Engineer: An arginine on an exposed strand marks this site, offering a binder both its long side chain and its backbone. The target is a putative GNAT family N-acyltransferase from Permianibacter, and the binder is a 91-residue minibinder.

Target sequence: MNGRFRVLRVDWQDMGAVLALVREKVFVYEMRNSPDLELDGQDPACFHVLAVAENGEAIGTGRMDKSGVIGHIAVLMPWRQLGVGSALLEELIAIARDKQLPHVKLHAPLDAKAFYEEHDFHAAGAVYMDAGEPFVTMRLQLPTTPLINRLNIVY

Starting binder: MKKFDAKKFIKILFIWMEMFSPELSEEVKKKVAELKKKYEGKGGDMTDEEIDQFLKELKEIAEKGDSKMKSIIKFAYKIVEEFDDDDDDDD

Predicted complex (target, then binder):
Amino acid sequence: MNGRFRVLRVDWQDMGAVLALVREKVFVYEMRNSPDLELDGQDPACFHVLAVAENGEAIGTGRMDKSGVIGHIAVLMPWRQLGVGSALLEELIAIARDKQLPHVKLHAPLDAKAFYEEHDFHAAGAVYMDAGEPFVTMRLQLPTTPLINRLNIVY
Amino acid sequence: MKKFDAKKFIKILFIWMEMFSPELSEEVKKKVAELKKKYEGKGGDMTDEEIDQFLKELKEIAEKGDSKMKSIIKFAYKIVEEFDDDDDDDD
């Protein structure tokens, strides 16, 4: 049985090679996607999370851009169905809360819709086709700190 | 402040150094191999002076490497903190 894991917030400048390696194992070698689709040039400007096993092995990744678009969630096959994907997603949501984003969104394969609904995402638009596969945009609204508390200045 | 867990740090450090090995120069790889031979499997029995010597040697390697060595050290330290077995944190 696989051991414990933790999710860490990491910077692309420091950990980009590890993030890319995990993505490559999942998206290129297992799923046969083009490497160019997985490295789109946006990573240095994004937030990143990394799942690591207790022995230090990198086992999962996730990304979110500054506007709250979540993507590139990848978990190595031996670690699937053990909560790693949920933990990566929750840490990205925590970053979004820390940055006071009003919502996050992602483009889910239709067969993953129920997973994101368990994390309080809701469908935001019609099902659409991308490269022959059905997708749906999913959105989660986030509570924000009221601006009134920050602007308790009398005028 | 919690006591530094040198045994866990050393174990995790060398896993990450191996993971990043393709990005390290041959000079840095050689020094990492020498450090690994000297310290791998230790940590639990080290005195404070031995830990200080290890950290000094590690710093010297990091100064000769690029930013990746410093990043590896930083994240090995962070991983040790995340898997700390001491449960006296408040909850």

Analyst: That arginine is the target's R6. Binder helix 4 runs past it toward the target's V10 and D14, while helix 1 meets the target's helix around V18 and its loop around N55. Every structure and outcome here is a computational estimate, and none has been measured.

Engineer: How does F20M change the binder's engagement with the target?

Analyst: It strengthens predicted engagement and is carried forward. On helix 1, F20 lies against the target's M15, A17 and V18; methionine keeps A17 and V18. The binder's E23 also reaches A17, although its W16 loses the target's G56. A flexible side chain may suit this helical surface better than a rigid ring.

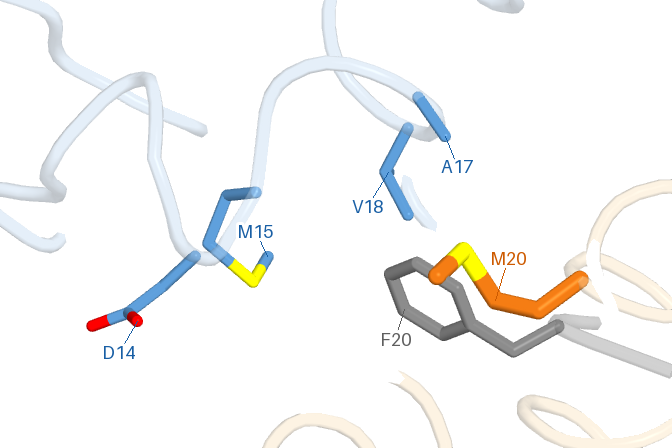
F20M beside the target's D14, M15, A17 and V18, with the old side chain gray, the new one orange and target residues blue. In every panel, a dashed line is a polar contact in that particular model; some don't hold up in repeat predictions, and the text doesn't count them.

Engineer: Is K11E worth pursuing for binding?

Analyst: Yes, it is predicted to bind better, so it stays. K11 on helix 1 has no lasting contact, and glutamate only grazes the target's N55. However, the binder's I12 now meets N55 and its W16 regains G56, suggesting that the helix settles closer to that target loop.

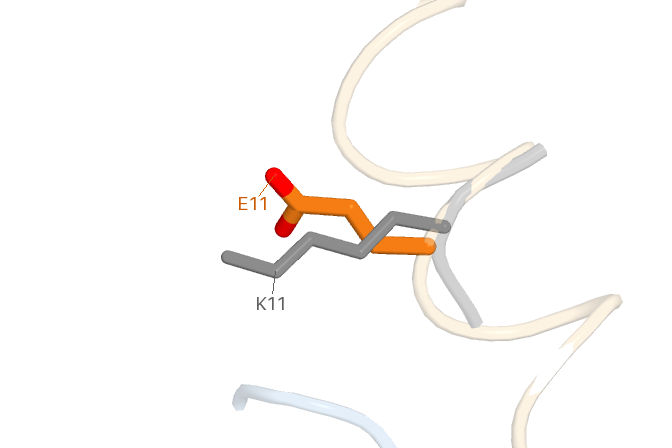
K11E, with no target residue near enough to draw.

Engineer: Is I15A+K68E a favourable change?

Analyst: No, it is predicted to be unfavourable. Alanine gives up I15's contact with the target's N55, and on helix 4, glutamate loses K68's hydrogen bond to the target's Q13 backbone. The binder's I12 also leaves N55, and its M19 trades the target's A58 for V18. Either mutation could be responsible.

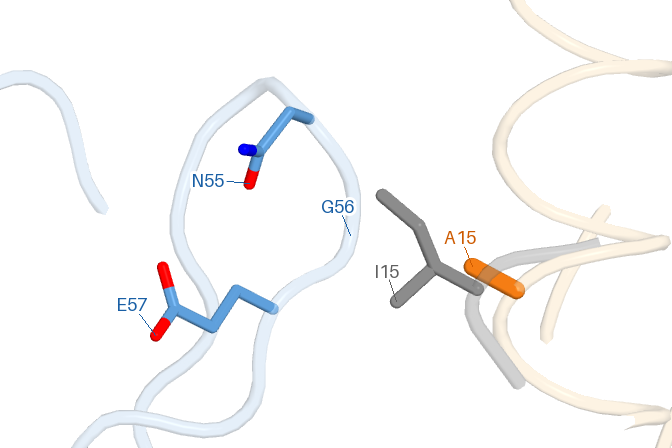
I15A beside the target's N55, G56 and E57.

Engineer: K8R+F83Q+D87N: good idea or bad idea?

Analyst: Bad idea; predicted binding drops sharply, and no reliable bound structure emerges. Beforehand, the binder's K8 forms a salt bridge with the target's E54, its loop residue D87 skims R4, and its F83 nestles among R4, F5, R6, A53 and E54. Replacing that ring with a polar side chain is a plausible cause, though the mutations are not separated.

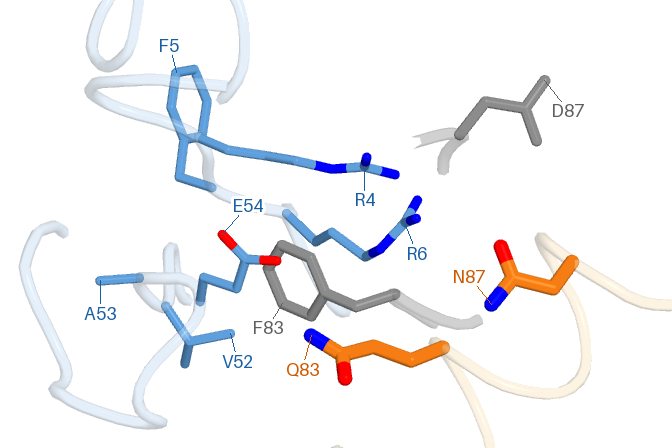
F83Q and D87N beside the target's R4, F5, R6, V52, A53 and E54.

Engineer: Does I15M+F83Y damage binding?

Analyst: It does; modelled binding suffers. Tyrosine hydrogen-bonds to the backbone of the target's R6 and V52 but loses R4 and F5. Methionine at binder position 15 shifts from the target's N55 to G56, and the binder's K8, I12 and M19 lose contacts too. The new hydrogen bonds apparently cannot repay those losses.

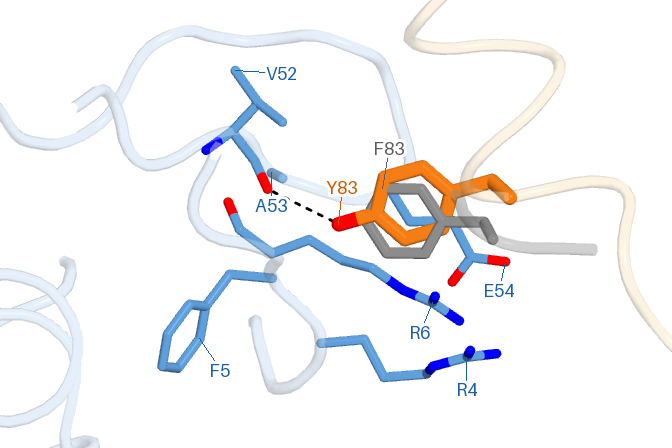
F83Y beside the target's R4, F5, R6, V52, A53 and E54.

Engineer: Does E11S+D86E weaken or strengthen the association?

Analyst: Neither, by prediction, so it is not kept. Serine drops E11's faint contact with the target's N55, and glutamate drops the salt bridge from the binder's loop residue D86 to the target's R6. That bridge seems dispensable, perhaps because water competes for exposed charges.

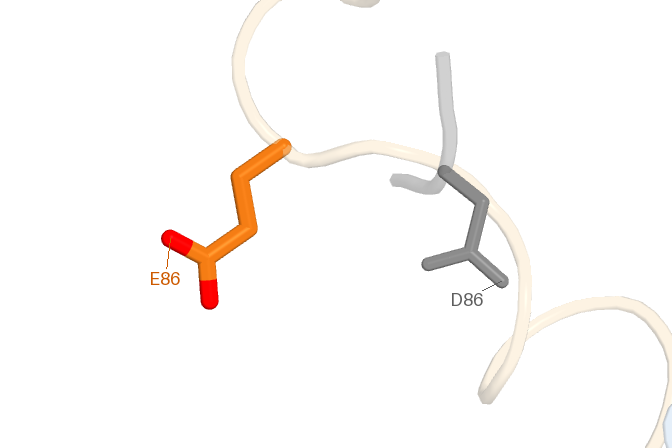
D86E, with the old binder overlaid on the new pose and no target residue close enough to draw.

Engineer: What does W16L+S71K do to engagement?

Analyst: It strengthens computed engagement, making this the best design so far. W16 covers the target's M15, V18, L50 and G56 and hydrogen-bonds to the G56 backbone, whereas leucine merely brushes G56. On helix 4, S71 hardly reaches the target's D14 and M15, while lysine forms a salt bridge with D14 and a hydrogen bond to the Q13 backbone. The binder's M19 also gains V18. Lysine's reach and charge may outweigh the lost ring, but neither mutation is tested alone.

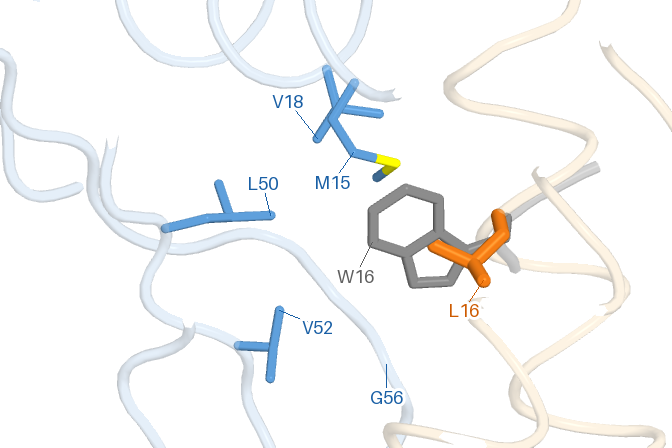
W16L beside the target's M15, V18, L50, V52 and G56.

Engineer: Is D88E worth pursuing?

Analyst: Not for binding; the prediction is about the same, and D88 stays. In the binder's acidic tail, neither side chain holds a contact with the target.

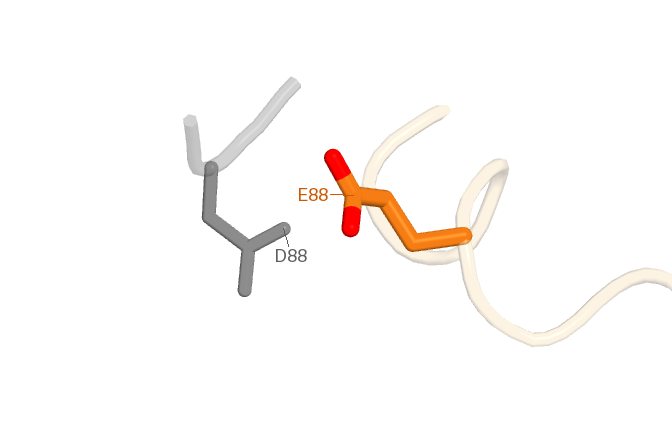
D88E, with the old binder overlaid on the new pose and no target residue within drawing range.

Engineer: Is F9L favourable?

Analyst: It is predicted to be neutral and is not kept. Although this position is on helix 1, neither phenylalanine nor leucine steadily touches the target.

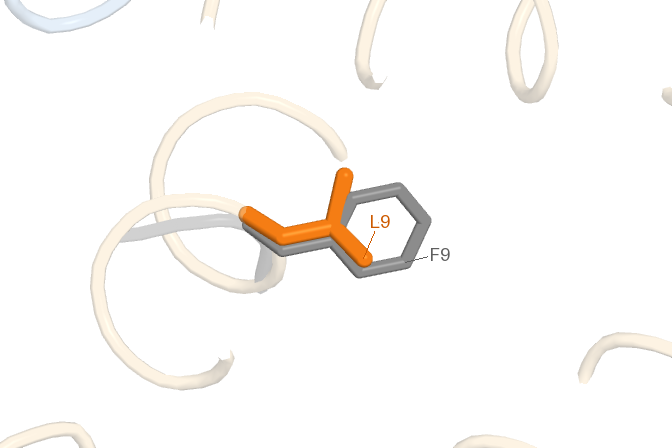
F9L, with no target residue close enough to show.

Engineer: Is F83M a good idea or a bad one?

Analyst: A bad one; expected affinity falls steeply, with no trustworthy placement of the binder. This single mutation removes the ring lying among the target's R4, F5, R6, A53 and E54. Methionine is also hydrophobic, so the site probably needs phenylalanine's flat, rigid shape as well.

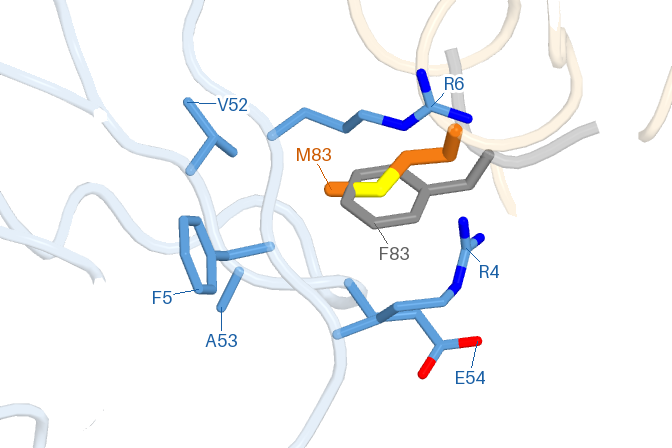
F83M beside the target's R4, F5, R6, V52, A53 and E54.

Engineer: Does K71N+F75A damage binding?

Analyst: It does, severely, in the prediction, and the bound arrangement becomes uncertain. Asparagine lacks the charge K71 offers the target's D14. Alanine is too small to replace F75, which covers the target's hydrophobic L8, V10, M15 and L50. Both helix 4 losses could matter.

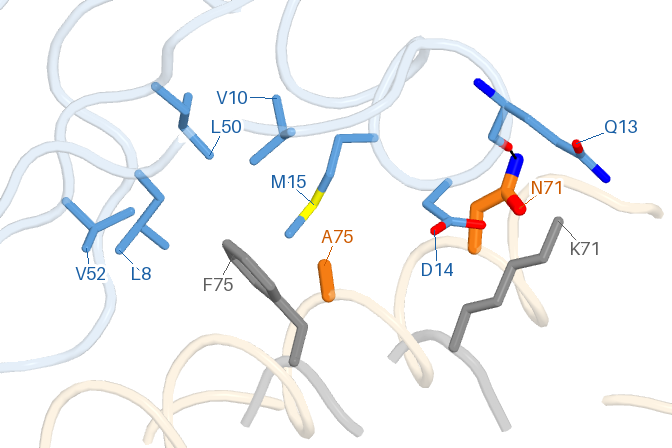
F75A and K71N beside the target's L8, V10, Q13, D14, M15, L50 and V52.

Engineer: Does K8E+M19R+E23A weaken or strengthen the association?

Analyst: It weakens the predicted association greatly, leaving no dependable pose. On helix 1, K8 grazes the target's E54, M19 rests against V18, L21 and A58, and E23 meets A17. Arginine would bring charge into a hydrophobic patch, and glutamate might repel E54, but the blame cannot be divided.

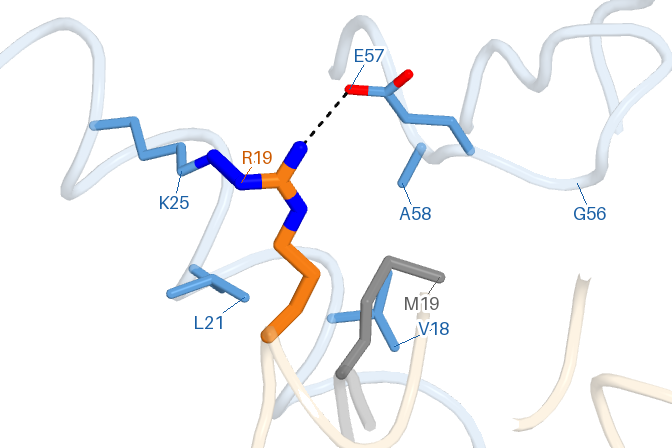
M19R beside the target's V18, L21, K25, G56, E57 and A58.

Engineer: How does E23L affect engagement?

Analyst: It weakens modelled engagement. Glutamate and leucine both lie against the target's A17, so the contacts do not explain the decline.

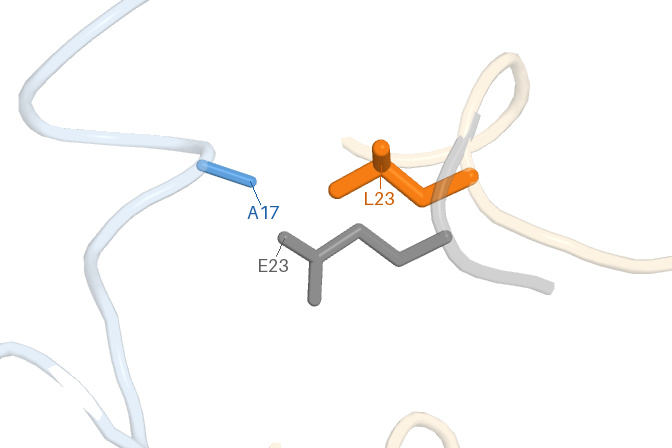
E23L beside the target's A17.

Engineer: Is K8Q+E23D+F83W worth pursuing?

Analyst: No, it is predicted to bind far worse, without a credible complex. The mutations alter the binder's light touch on the target's E54, its contact with A17 and its ring beside R6. Tryptophan may be too bulky there, which fits the poor showing of every F83 replacement, though it is not isolated here.

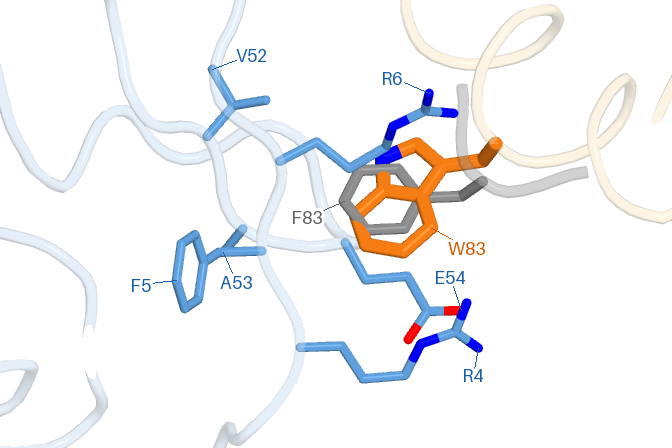
F83W beside the target's R4, F5, R6, V52, A53 and E54.

Engineer: Is K8Q+E23V+E82A favourable?

Analyst: Yes, it is predicted to be favourable and becomes the best design so far. Glutamine still skims the target's E54, and valine still meets A17. On helix 4, alanine loses E82's contact with the target's L8 but keeps the hydrogen bond to R6, which uses the binder's backbone and needs no long side chain. The binder's M19 gains the target's E57, and its K78 hydrogen-bonds to the R9 backbone. A closer overall fit may explain the gain, with no single mutation earning the credit.

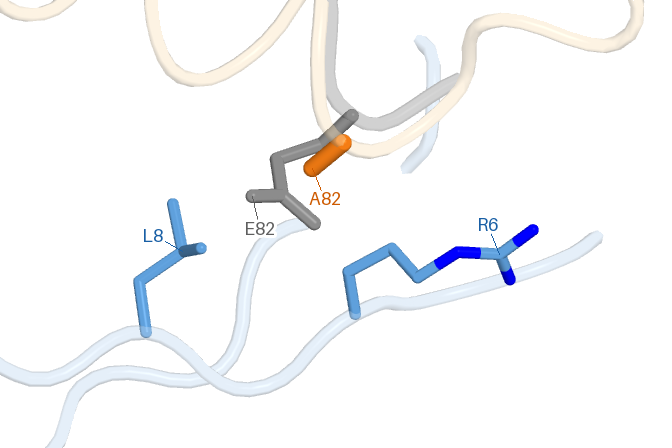
E82A beside the target's R6 and L8.

Engineer: I15T+M46I: good idea or bad?

Analyst: Neither, really; predicted binding holds steady, and the pair is not kept. Threonine retains I15's contacts with the target's N55 and E57, adds G56 and hydrogen-bonds to the N55 backbone. The binder's I79 loses G56, possibly offsetting that. Binder position 46, in a loop, stays clear of the target either way.

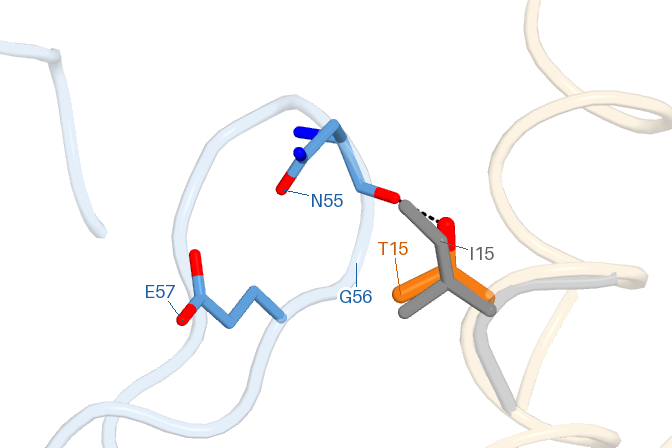
I15T beside the target's N55, G56 and E57.

Engineer: Which design comes out best overall?

Analyst: The one carrying K8Q+K11E+W16L+F20M+E23V+S71K+E82A. It has a confidently modelled interface and is predicted to bind far better than the start.

Final binder: MKKFDAKQFIEILFILMEMMSPVLSEEVKKKVAELKKKYEGKGGDMTDEEIDQFLKELKEIAEKGDSKMKKIIKFAYKIVEAFDDDDDDDD

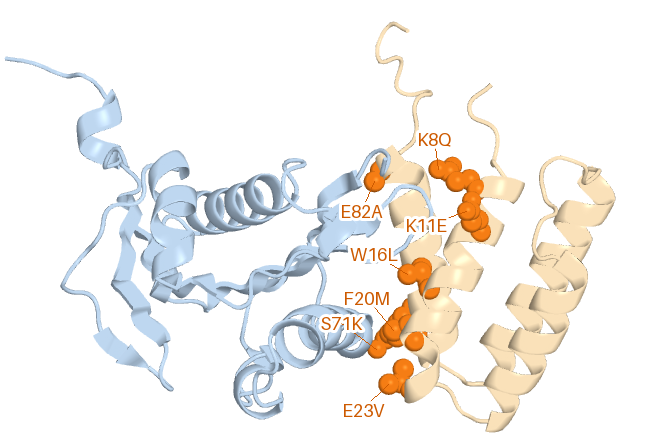
The whole final complex, with the target pale blue, the binder pale orange and side chains that differ from the start as orange spheres.

Engineer: What does this target want from a binder?

Analyst: On helix 4, the predictions favor phenylalanine at 83 against the target's R4 to R6 and V52 to E54, the clearest requirement. They also favor a large hydrophobic residue at 75 over the target's L8, V10, M15 and L50, and lysine at 71 facing D14, though that evidence comes from combined mutations. The binder's K78 bonds to the target's R9 backbone and its I79 covers V52 and G56, while alanine suffices at 82.

On helix 1, they favor methionines at 19 and 20 against the target's V18, with glutamate at 11, I12, and isoleucine or threonine at 15 along its N55 loop. The best design has leucine at 16 and valine at 23.

They argue against replacing F83 or putting leucine at 23 and, less certainly, against alanine at 15 or 75 and charge at 19. Conservative swaps at binder positions 9 and 88, away from the interface, offer no predicted gain.